Designing a minibinder against RNA polymerase subunit omega

A tyrosine on one of the target's helices meets two helices of our binder at once, with a stretch of hydrophobic surface and several arginines nearby. The target is the omega subunit of DNA-directed RNA polymerase from Clostridia, and the binder is a 94-residue minibinder. Every structure and binding effect here is computed, and none has been measured.

The target sequence is: MLNPPINELIDIAGSRYALVILTSRRARQIIDGAELKIEYTQSKKPMSIATQELYEHKLEIIDFDKEE

The starting binder is: GKSAAEEEKYKAQLEKIYNDAVAKKGDLENAAAKILFLAFKIVDKLPKLSKKLIKTVVKILKKLAKKLTDPKYKKIRKYVLEVIDVWKDIIKND

Co-folded model of the target and the binder:
């Protein structure tokens, strides 16, 4: 069971806001059946899986300045 | 039980953040960040989510989105609405 430190997650994502948006977007993809970007997880919760993927540096970081 | 008391504390925190932001004017962006972050902690930390608590989070986020009317908040409002949509799906796929 993985429970990454939230401050490290914030650092990876770039901000608290980025953390929430990035993991929520990825969680939606997982709900919709996307392949996971990690080999193993004990969690079935999409937000927990997305958070682990972020922690393992599997997700592209949101650049808010370039988005709409 | 303990879970119910914990959920009431989260609900109170969410309501306080929203109400303080409305009263202080100009804190709406910071309130959005705080509410989204608290919602993340709720989902990540609870072993089993109450649909009632998630619905409360969604309700407060919707109220916040309605307050984010200034064009400078267009991007933040879009992101808040996106999180609302995802979290409604989380409730359905419980």
């Amino acid at each position: 069971m993985l429970n990454p430190p939230i401050n490290e997650l914030i650092d990876i994502a770039g901000s608290r806001y980025a953390l929430v948006i990035l993991t929520s977007r990825r969680a939606r993809q997982i709900i919709d059946g996307a392949e996971l970007k990690i080999e193993y997880t004990q969690s079935k919760k999409p937000m927990s899986i997305a958070t682990q993927e972020l922690y393992e540096h599997k997700l592209e970081i949101i650049d808010f300045d370039k988005e709409e | 039980g303990k879970s119910a008391a914990e959920e009431e504390k989260y609900k109170a925190q969410l309501e306080k953040i929203y109400n303080d932001a409305v009263a202080k004017k100009g804190d709406l962006e910071n309130a959005a960040a705080k509410i989204l972050f608290l919602a993340f902690k709720i989902v990540d930390k609870l072993p089993k989510l109450s649909k009632k608590l998630i619905k409360t989070v969604v309700k407060i986020l919707k109220k916040l989105a309605k307050k984010l009317t200034d064009p400078k908040y267009k991007k933040i409002r879009k992101y808040v609405l996106e999180v609302i949509d995802v979290w409604k799906d989380i409730i359905k796929n419980d």

That tyrosine is the target's Y17. The binder's second helix lies against it and covers target I6, I10, L19, V20 and M47, while its fourth helix faces target Y17, I21, R25, R28 and the stretch from F64 to E67. Each variant is made from the parent sequence, meaning the best design so far, and is compared with it.

On the binder's fourth helix, E82 forms a salt bridge with target R25, and V86 rests against target S24 and R28. Can you tell me whether E82→Y with V86→N improves affinity? No, predicted affinity drops sharply, and we keep the parent sequence. The variant cannot be placed reliably on the target, so there are no new contacts to inspect. Losing a charge pair and making a hydrophobic contact polar could both hurt, but this variant cannot separate them.

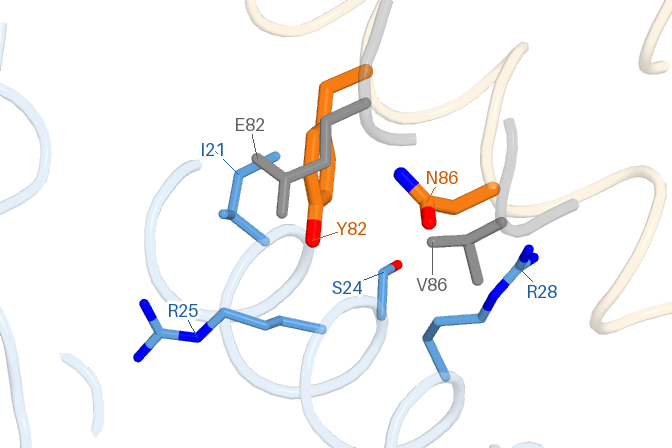
E82→Y and V86→N near target I21, S24, R25 and R28, with old side chains in gray, new ones in orange and target residues in blue. Here and below, any dashes link polar atoms that lie close in one sampled model; the description keeps to bonds found in a majority of the models.

Binder K75, on the same helix, hydrogen bonds to the backbone of target F64 and E67. What would you expect K75→N to do to binding, if anything? Probably weaken it, the prediction says, so the change is dropped. Asparagine lies against target E68 and makes neither bond, presumably because it lacks the reach of lysine.

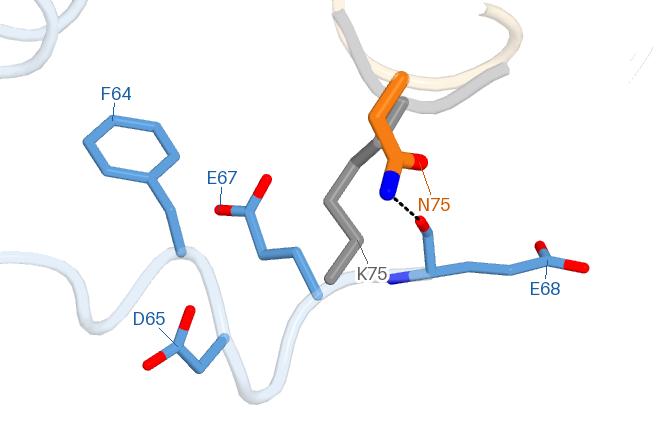
K75→N beside target F64, D65, E67 and E68.

Binder Y79, a turn further along, sits among target Y17, I21, F64 and E67 and hydrogen bonds to E67. If Y79→H were built, would it beat the parent sequence? Most likely yes, by a large computed margin, and it becomes the parent sequence. Histidine stays against target Y17, I21 and F64, keeps the bond to E67 and adds one to Y17. Its smaller ring has two nitrogens available for hydrogen bonding, which may let it satisfy both polar partners while still fitting the hydrophobic ones.

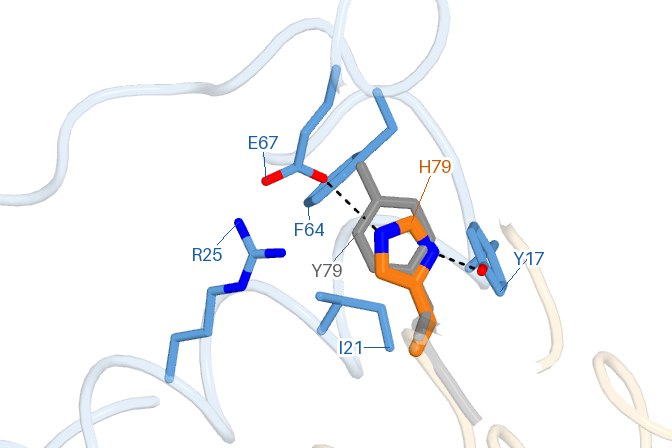
Y79→H among target Y17, I21, R25, F64 and E67.

On the binder's second helix, F40 spans target I6, L19, V20, T23 and M47. What is your best estimate: does F40→L strengthen, weaken or preserve binding? It weakens binding greatly, by the computed estimate, so phenylalanine stays. Leucine retains only target L19 and V20. It is hydrophobic too, but seems too short to reach across this patch.

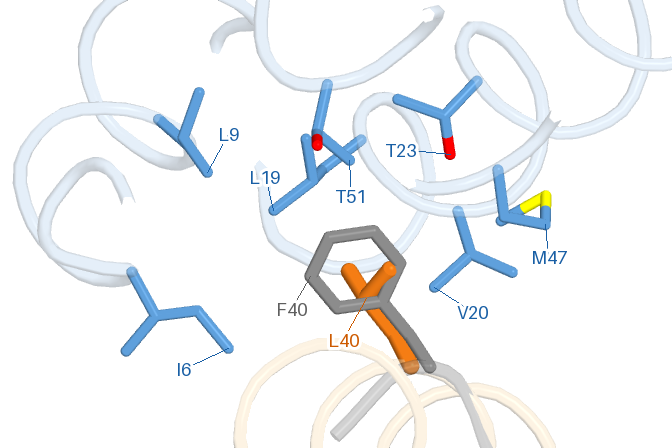
F40→L with target I6, L19, V20, T23 and M47.

Now take E82→Y alone, replacing the binder glutamate that lies along target R25 and pairs with its charge. How would you characterise the outcome? Predicted binding is badly impaired, and the change is discarded. The tyrosine settles on target I21, and binder N93 picks up target I31, but these contacts apparently cannot replace the salt bridge. This change is therefore damaging even with binder V86 left in place.

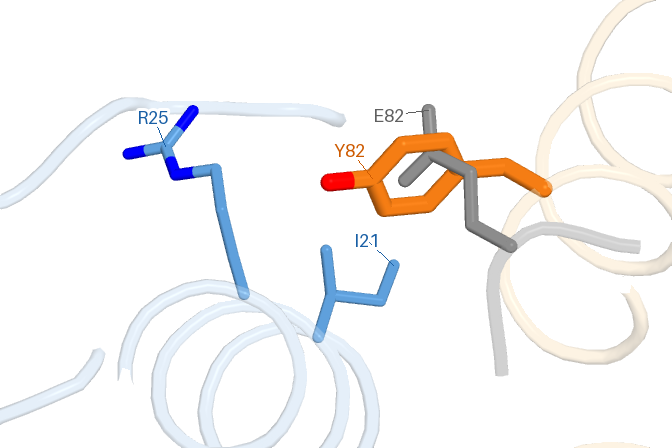
E82→Y beside target I21 and R25.

Binder I76, on the fourth helix, leans on target Y17. Suppose I76→M were introduced: is binding predicted to drop? No, it is predicted to stay about level, and the parent sequence stands. Methionine leans on the same tyrosine, which suggests that either hydrophobic side chain can cover this part of the ring.

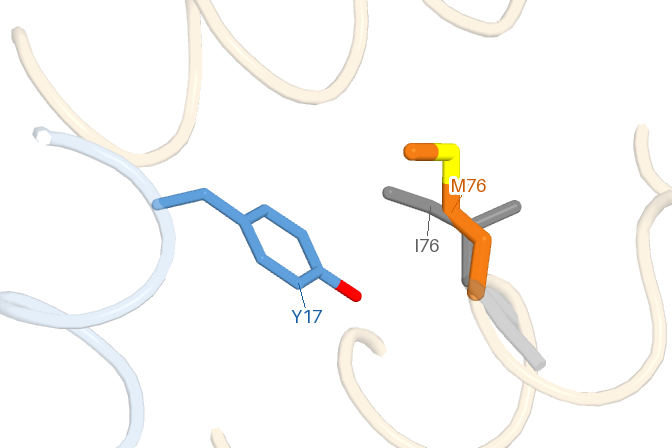
I76→M next to target Y17.

Return to binder F40, lying across target I6, L19, V20, T23 and M47. Would you say that F40→A improves affinity? No, computed affinity falls steeply, and the variant is set aside. Alanine reaches only target L19, and binder F37 also loses touch with target I6. As with leucine, the likely trouble is a side chain that leaves much of the patch uncovered.

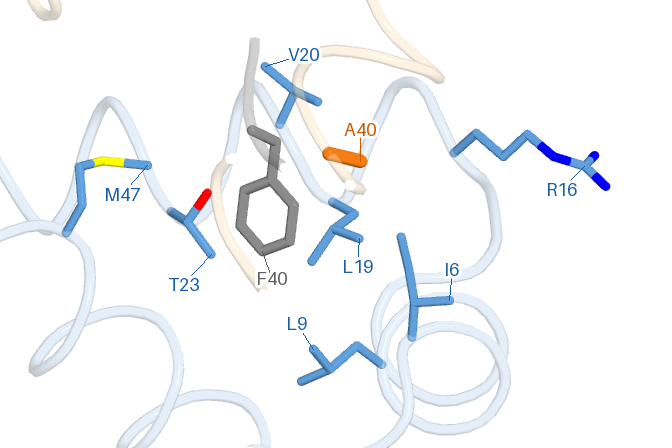
F40→A with target I6, L19, V20, T23 and M47.

In the present parent sequence, V86 on the fourth helix rests against target R28. What do you expect V86→W to do to the strength of binding? It is predicted to weaken it severely, so valine remains. Tryptophan reaches target A27 and M47, while on the binder's second helix L36 loses target V20 and K41 loses target I6. Losses so far from the change suggest that the bulky ring shifts the way the whole binder sits.

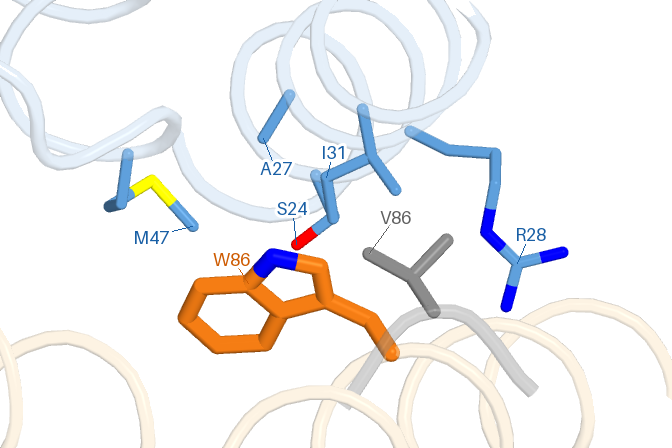
V86→W among target S24, A27, R28, I31 and M47.

On the binder's second helix, E29 has no lasting contact with the target, and D44 just grazes target S48. Would a variant with E29→R and D44→L outdo the parent sequence? Most likely yes: predicted binding is better, and both changes are carried forward. Binder R29 still has no regular partner, while L44 lies against target T51. Replacing a carboxylate with a hydrophobic side chain may extend the packed surface. The pair also makes the binder more positive, however, and neither change can be credited alone.

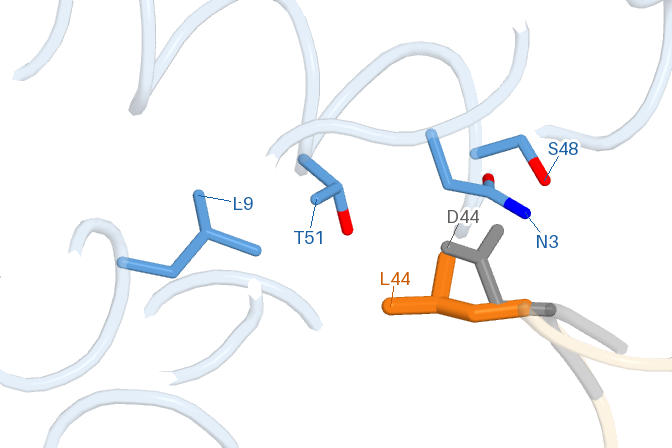
D44→L near target N3, L9, S48 and T51.

Binder F37, on the second helix, covers target I6, R16 and V20, and binder E82 pairs with target R25. By your estimate, does F37→E with E82→D strengthen, weaken or preserve binding? It weakens modelled binding greatly, and neither change is kept. Binder E37 still meets target I6 and forms a salt bridge with R16, but leaves V20, and the shorter D82 hardly reaches target R25. Binder R29, A32 and A33 gain contact with target Y17, while binder H79 loses its hydrogen bonds and K75 loses its bond to target F64. The new charge pair seems a poor trade, though either change could be responsible.

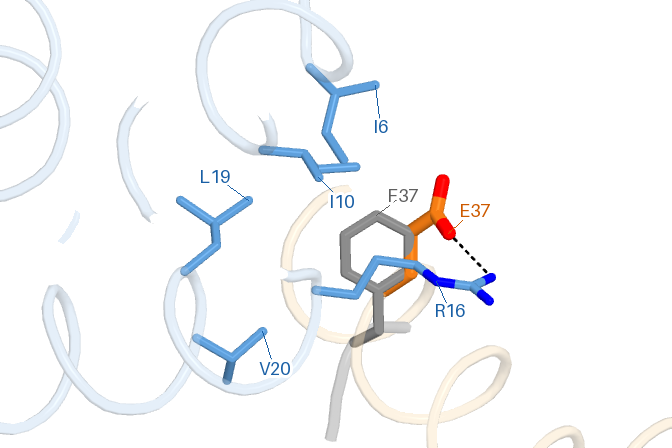
F37→E with target I6, I10, R16, L19 and V20.

Binder H79 hydrogen bonds to target Y17 and E67 and nestles against Y17, I21 and F64. How would you describe binding after H79→E? It is impaired in the prediction, so histidine stays. Glutamate keeps the bond to target Y17 and finds a salt bridge with R25, but gives up I21 and E67. Despite small gains elsewhere, binder K75 loses its bonds to target D65 and E67, and binder I76 leaves target Y17. A negative charge here may repel that acidic stretch of the target.

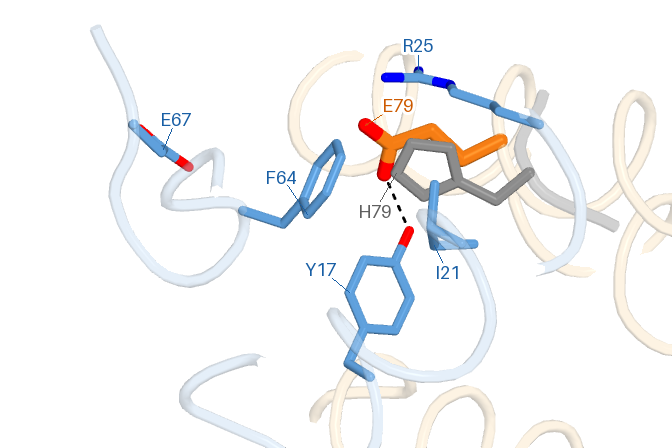
H79→E among target Y17, I21, R25, F64 and E67.

Binder P47, in the loop after the second helix, only brushes the target's K45. If we introduce P47→D, should binding drop? No, it is predicted to hold roughly level, and we leave the parent sequence as it is. Aspartate lies against that lysine without forming a salt bridge. A contact at the rim, probably open to water, may simply be worth little.

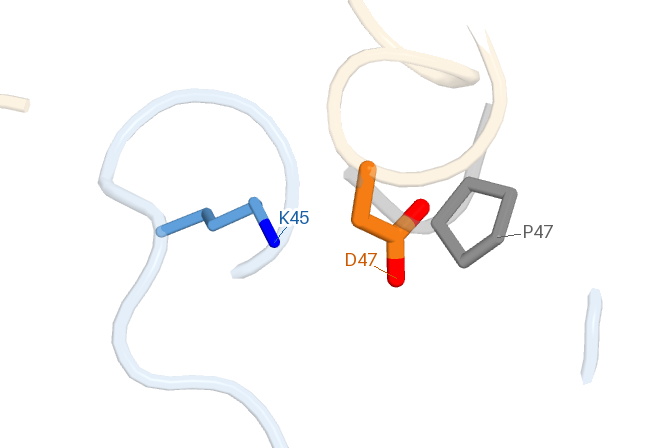
P47→D beside target K45.

The binder has its own K45, on the second helix, which skims target I6, while its H79 bonds to target Y17 and E67. Can you say whether K45→Y with H79→F improves affinity? No, predicted affinity drops a long way, and both are discarded. Binder Y45 finds no stable partner. Binder F79 keeps target I21 and F64 but cannot make the hydrogen bonds, and new contacts elsewhere with target Y17 and R25 do not compensate. The missing bonds are the likelier cause, although the paired changes leave that unproven.

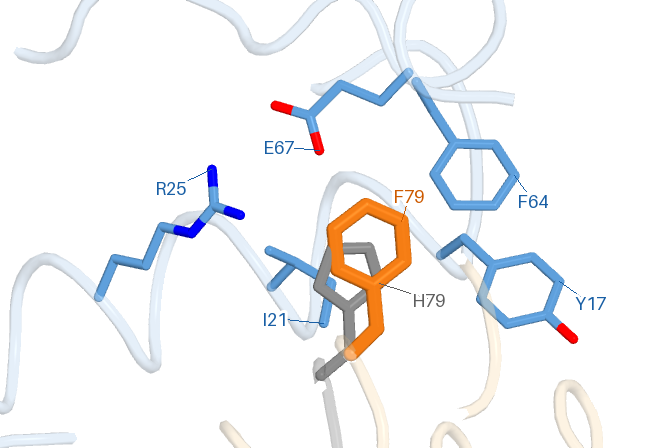
H79→F among target Y17, I21, R25, F64 and E67.

Binder L46, in the loop, has a backbone hydrogen bond with target K45. What, if anything, should L46→F do to binding? Probably next to nothing, according to the prediction, and the change is not adopted. Phenylalanine holds no consistent contact with the target, so that peripheral bond appears to contribute little.

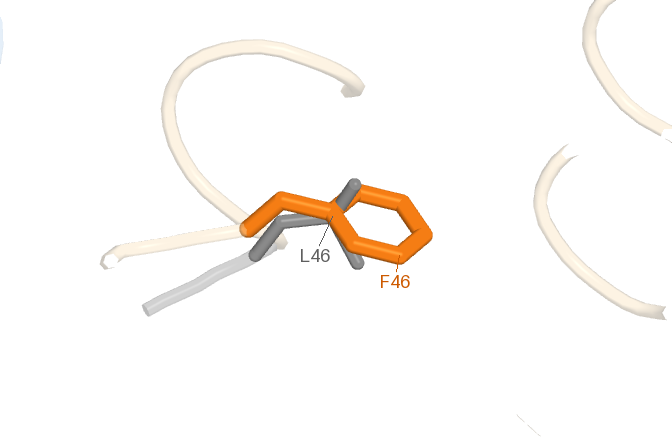
L46→F, with no target residue near enough to be drawn.

On the binder's second helix, L36 touches target Y17, and F40 now covers target L19, V20, T23 and M47. Were L36→A and F40→R built together, would they beat the parent sequence? Probably not, as the variant is predicted to fall far short, and we leave it behind. No dependable bound arrangement emerges. Placing a charge on a largely hydrophobic patch while trimming a neighbouring contact could explain this, but we cannot apportion the damage.

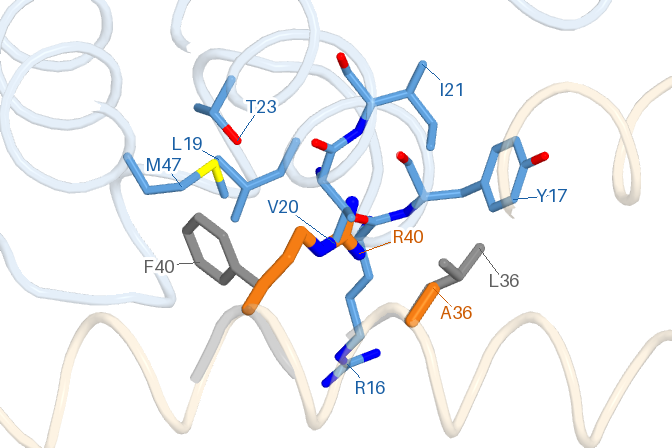
L36→A and F40→R, laid onto the earlier design's pose, near target Y17, L19, V20, T23 and M47.

Binder K45 makes only a glancing contact with target I6. Would you estimate that K45→N strengthens, weakens or preserves binding? It roughly preserves it, as computed, and the parent sequence is unchanged. Asparagine has no persistent contact, and there was presumably little here to lose.

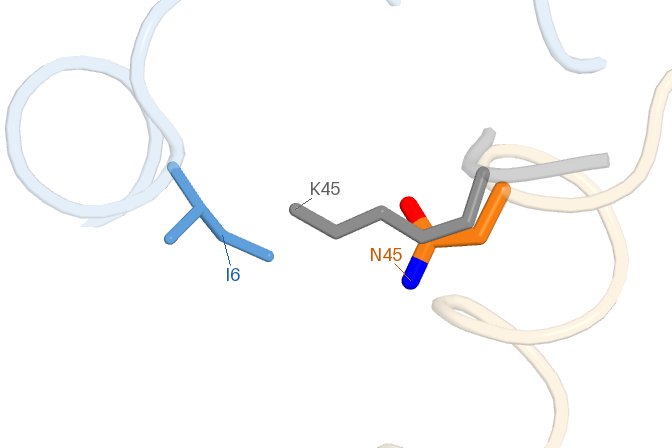
Binder K45→N near target I6.

Consider K45→Q, at the same binder lysine on the fringe of target I6. How would you characterise this outcome? Predicted binding is essentially unchanged, so lysine stays. Glutamine only just reaches target N3 and I6, which fits a position at the edge of the interface.

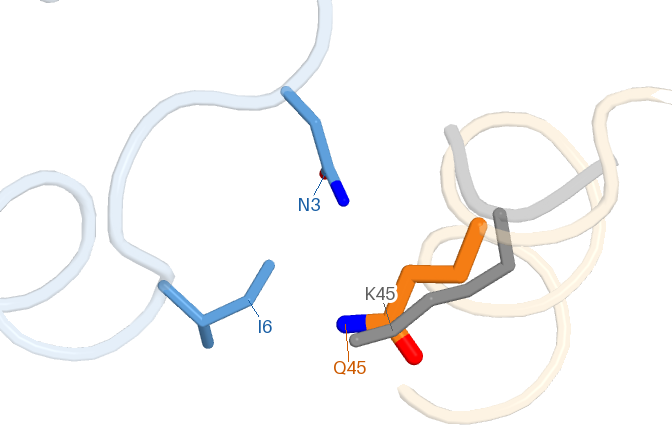
Binder K45→Q near target N3 and I6.

Assume F40→Q replaces the binder ring that covers target L19, V20, T23 and M47. Is binding predicted to drop? No, it is predicted to stay about level, though the parent sequence keeps phenylalanine. Glutamine rests on target V20 and hydrogen bonds to T23, and binder P47 gains a backbone bond with target K45. Leucine and alanine, tried in an earlier parent sequence, both lost target T23. Perhaps a neutral side chain that reaches this threonine can make up in hydrogen bonding what it gives away in packing.

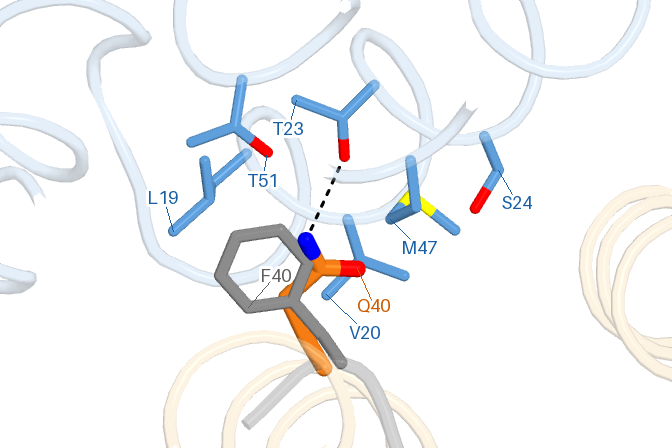
F40→Q with target L19, V20, T23, S24 and M47.

Binder W87, on the fourth helix, hydrogen bonds to target S24 in the starting design but has no regular contact in the parent sequence. Can you tell me whether W87→L improves affinity? Yes, predicted affinity improves, and the change is kept. Leucine has no regular contact either, although binder L44 now meets target M47. A smaller side chain may let the helices settle differently, but the contacts at position 87 do not explain the gain.

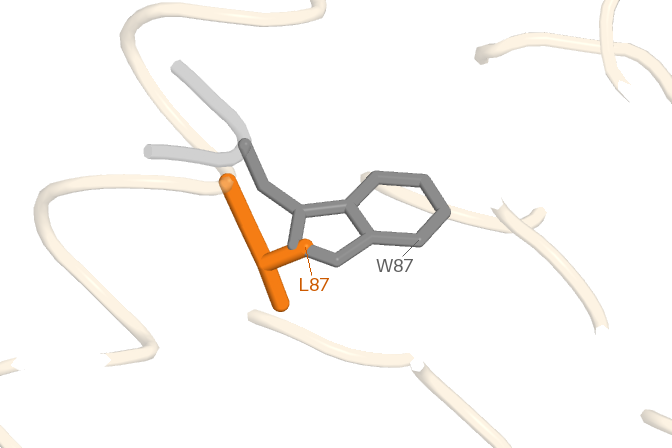
W87→L, with no target residue near enough to be drawn.

The best design overall carries E29→R, D44→L, Y79→H and W87→L. It is predicted to bind far better than the starting binder, and its interface is modelled with confidence.

Its sequence is: GKSAAEEEKYKAQLEKIYNDAVAKKGDLRNAAAKILFLAFKIVLKLPKLSKKLIKTVVKILKKLAKKLTDPKYKKIRKHVLEVIDVLKDIIKND

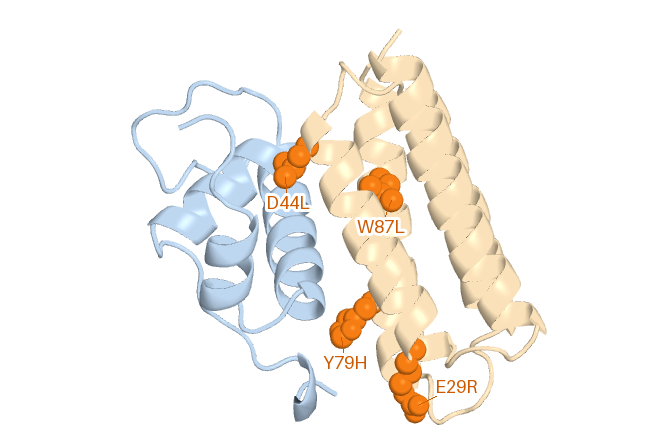
The whole final complex, with the target in pale blue, the binder in pale orange and the side chains that differ from the start as orange spheres.

So what does this target want from a binder? Along the binder's fourth helix, the predictions favor well-placed polar groups: histidine at 79 to bond with both target Y17 and E67, glutamate at 82 to pair with target R25, and lysine at 75 to reach the target backbone from F64 to E67. Binder D85 and D89 engage target R28, though neither is varied here. Position 76 accepts isoleucine or methionine, and leucine is preferred to tryptophan at 87.

Along the binder's second helix, the predictions favor keeping L36, F37 and F40 over the surface formed by target I6, Y17, L19, V20 and M47, although the first two are changed only in combination with other positions. Position 40 seems to need an uncharged side chain that reaches target T23, whether phenylalanine or glutamine. Binder L44 and R29 are favored as a pair, while single changes at binder positions 45 to 47 make little difference. The predictions count against leucine or alanine at 40, asparagine at 75, an acid at 79, tyrosine in place of the charge at 82 and a bulky ring at 86, even where those side chains find new contacts of their own.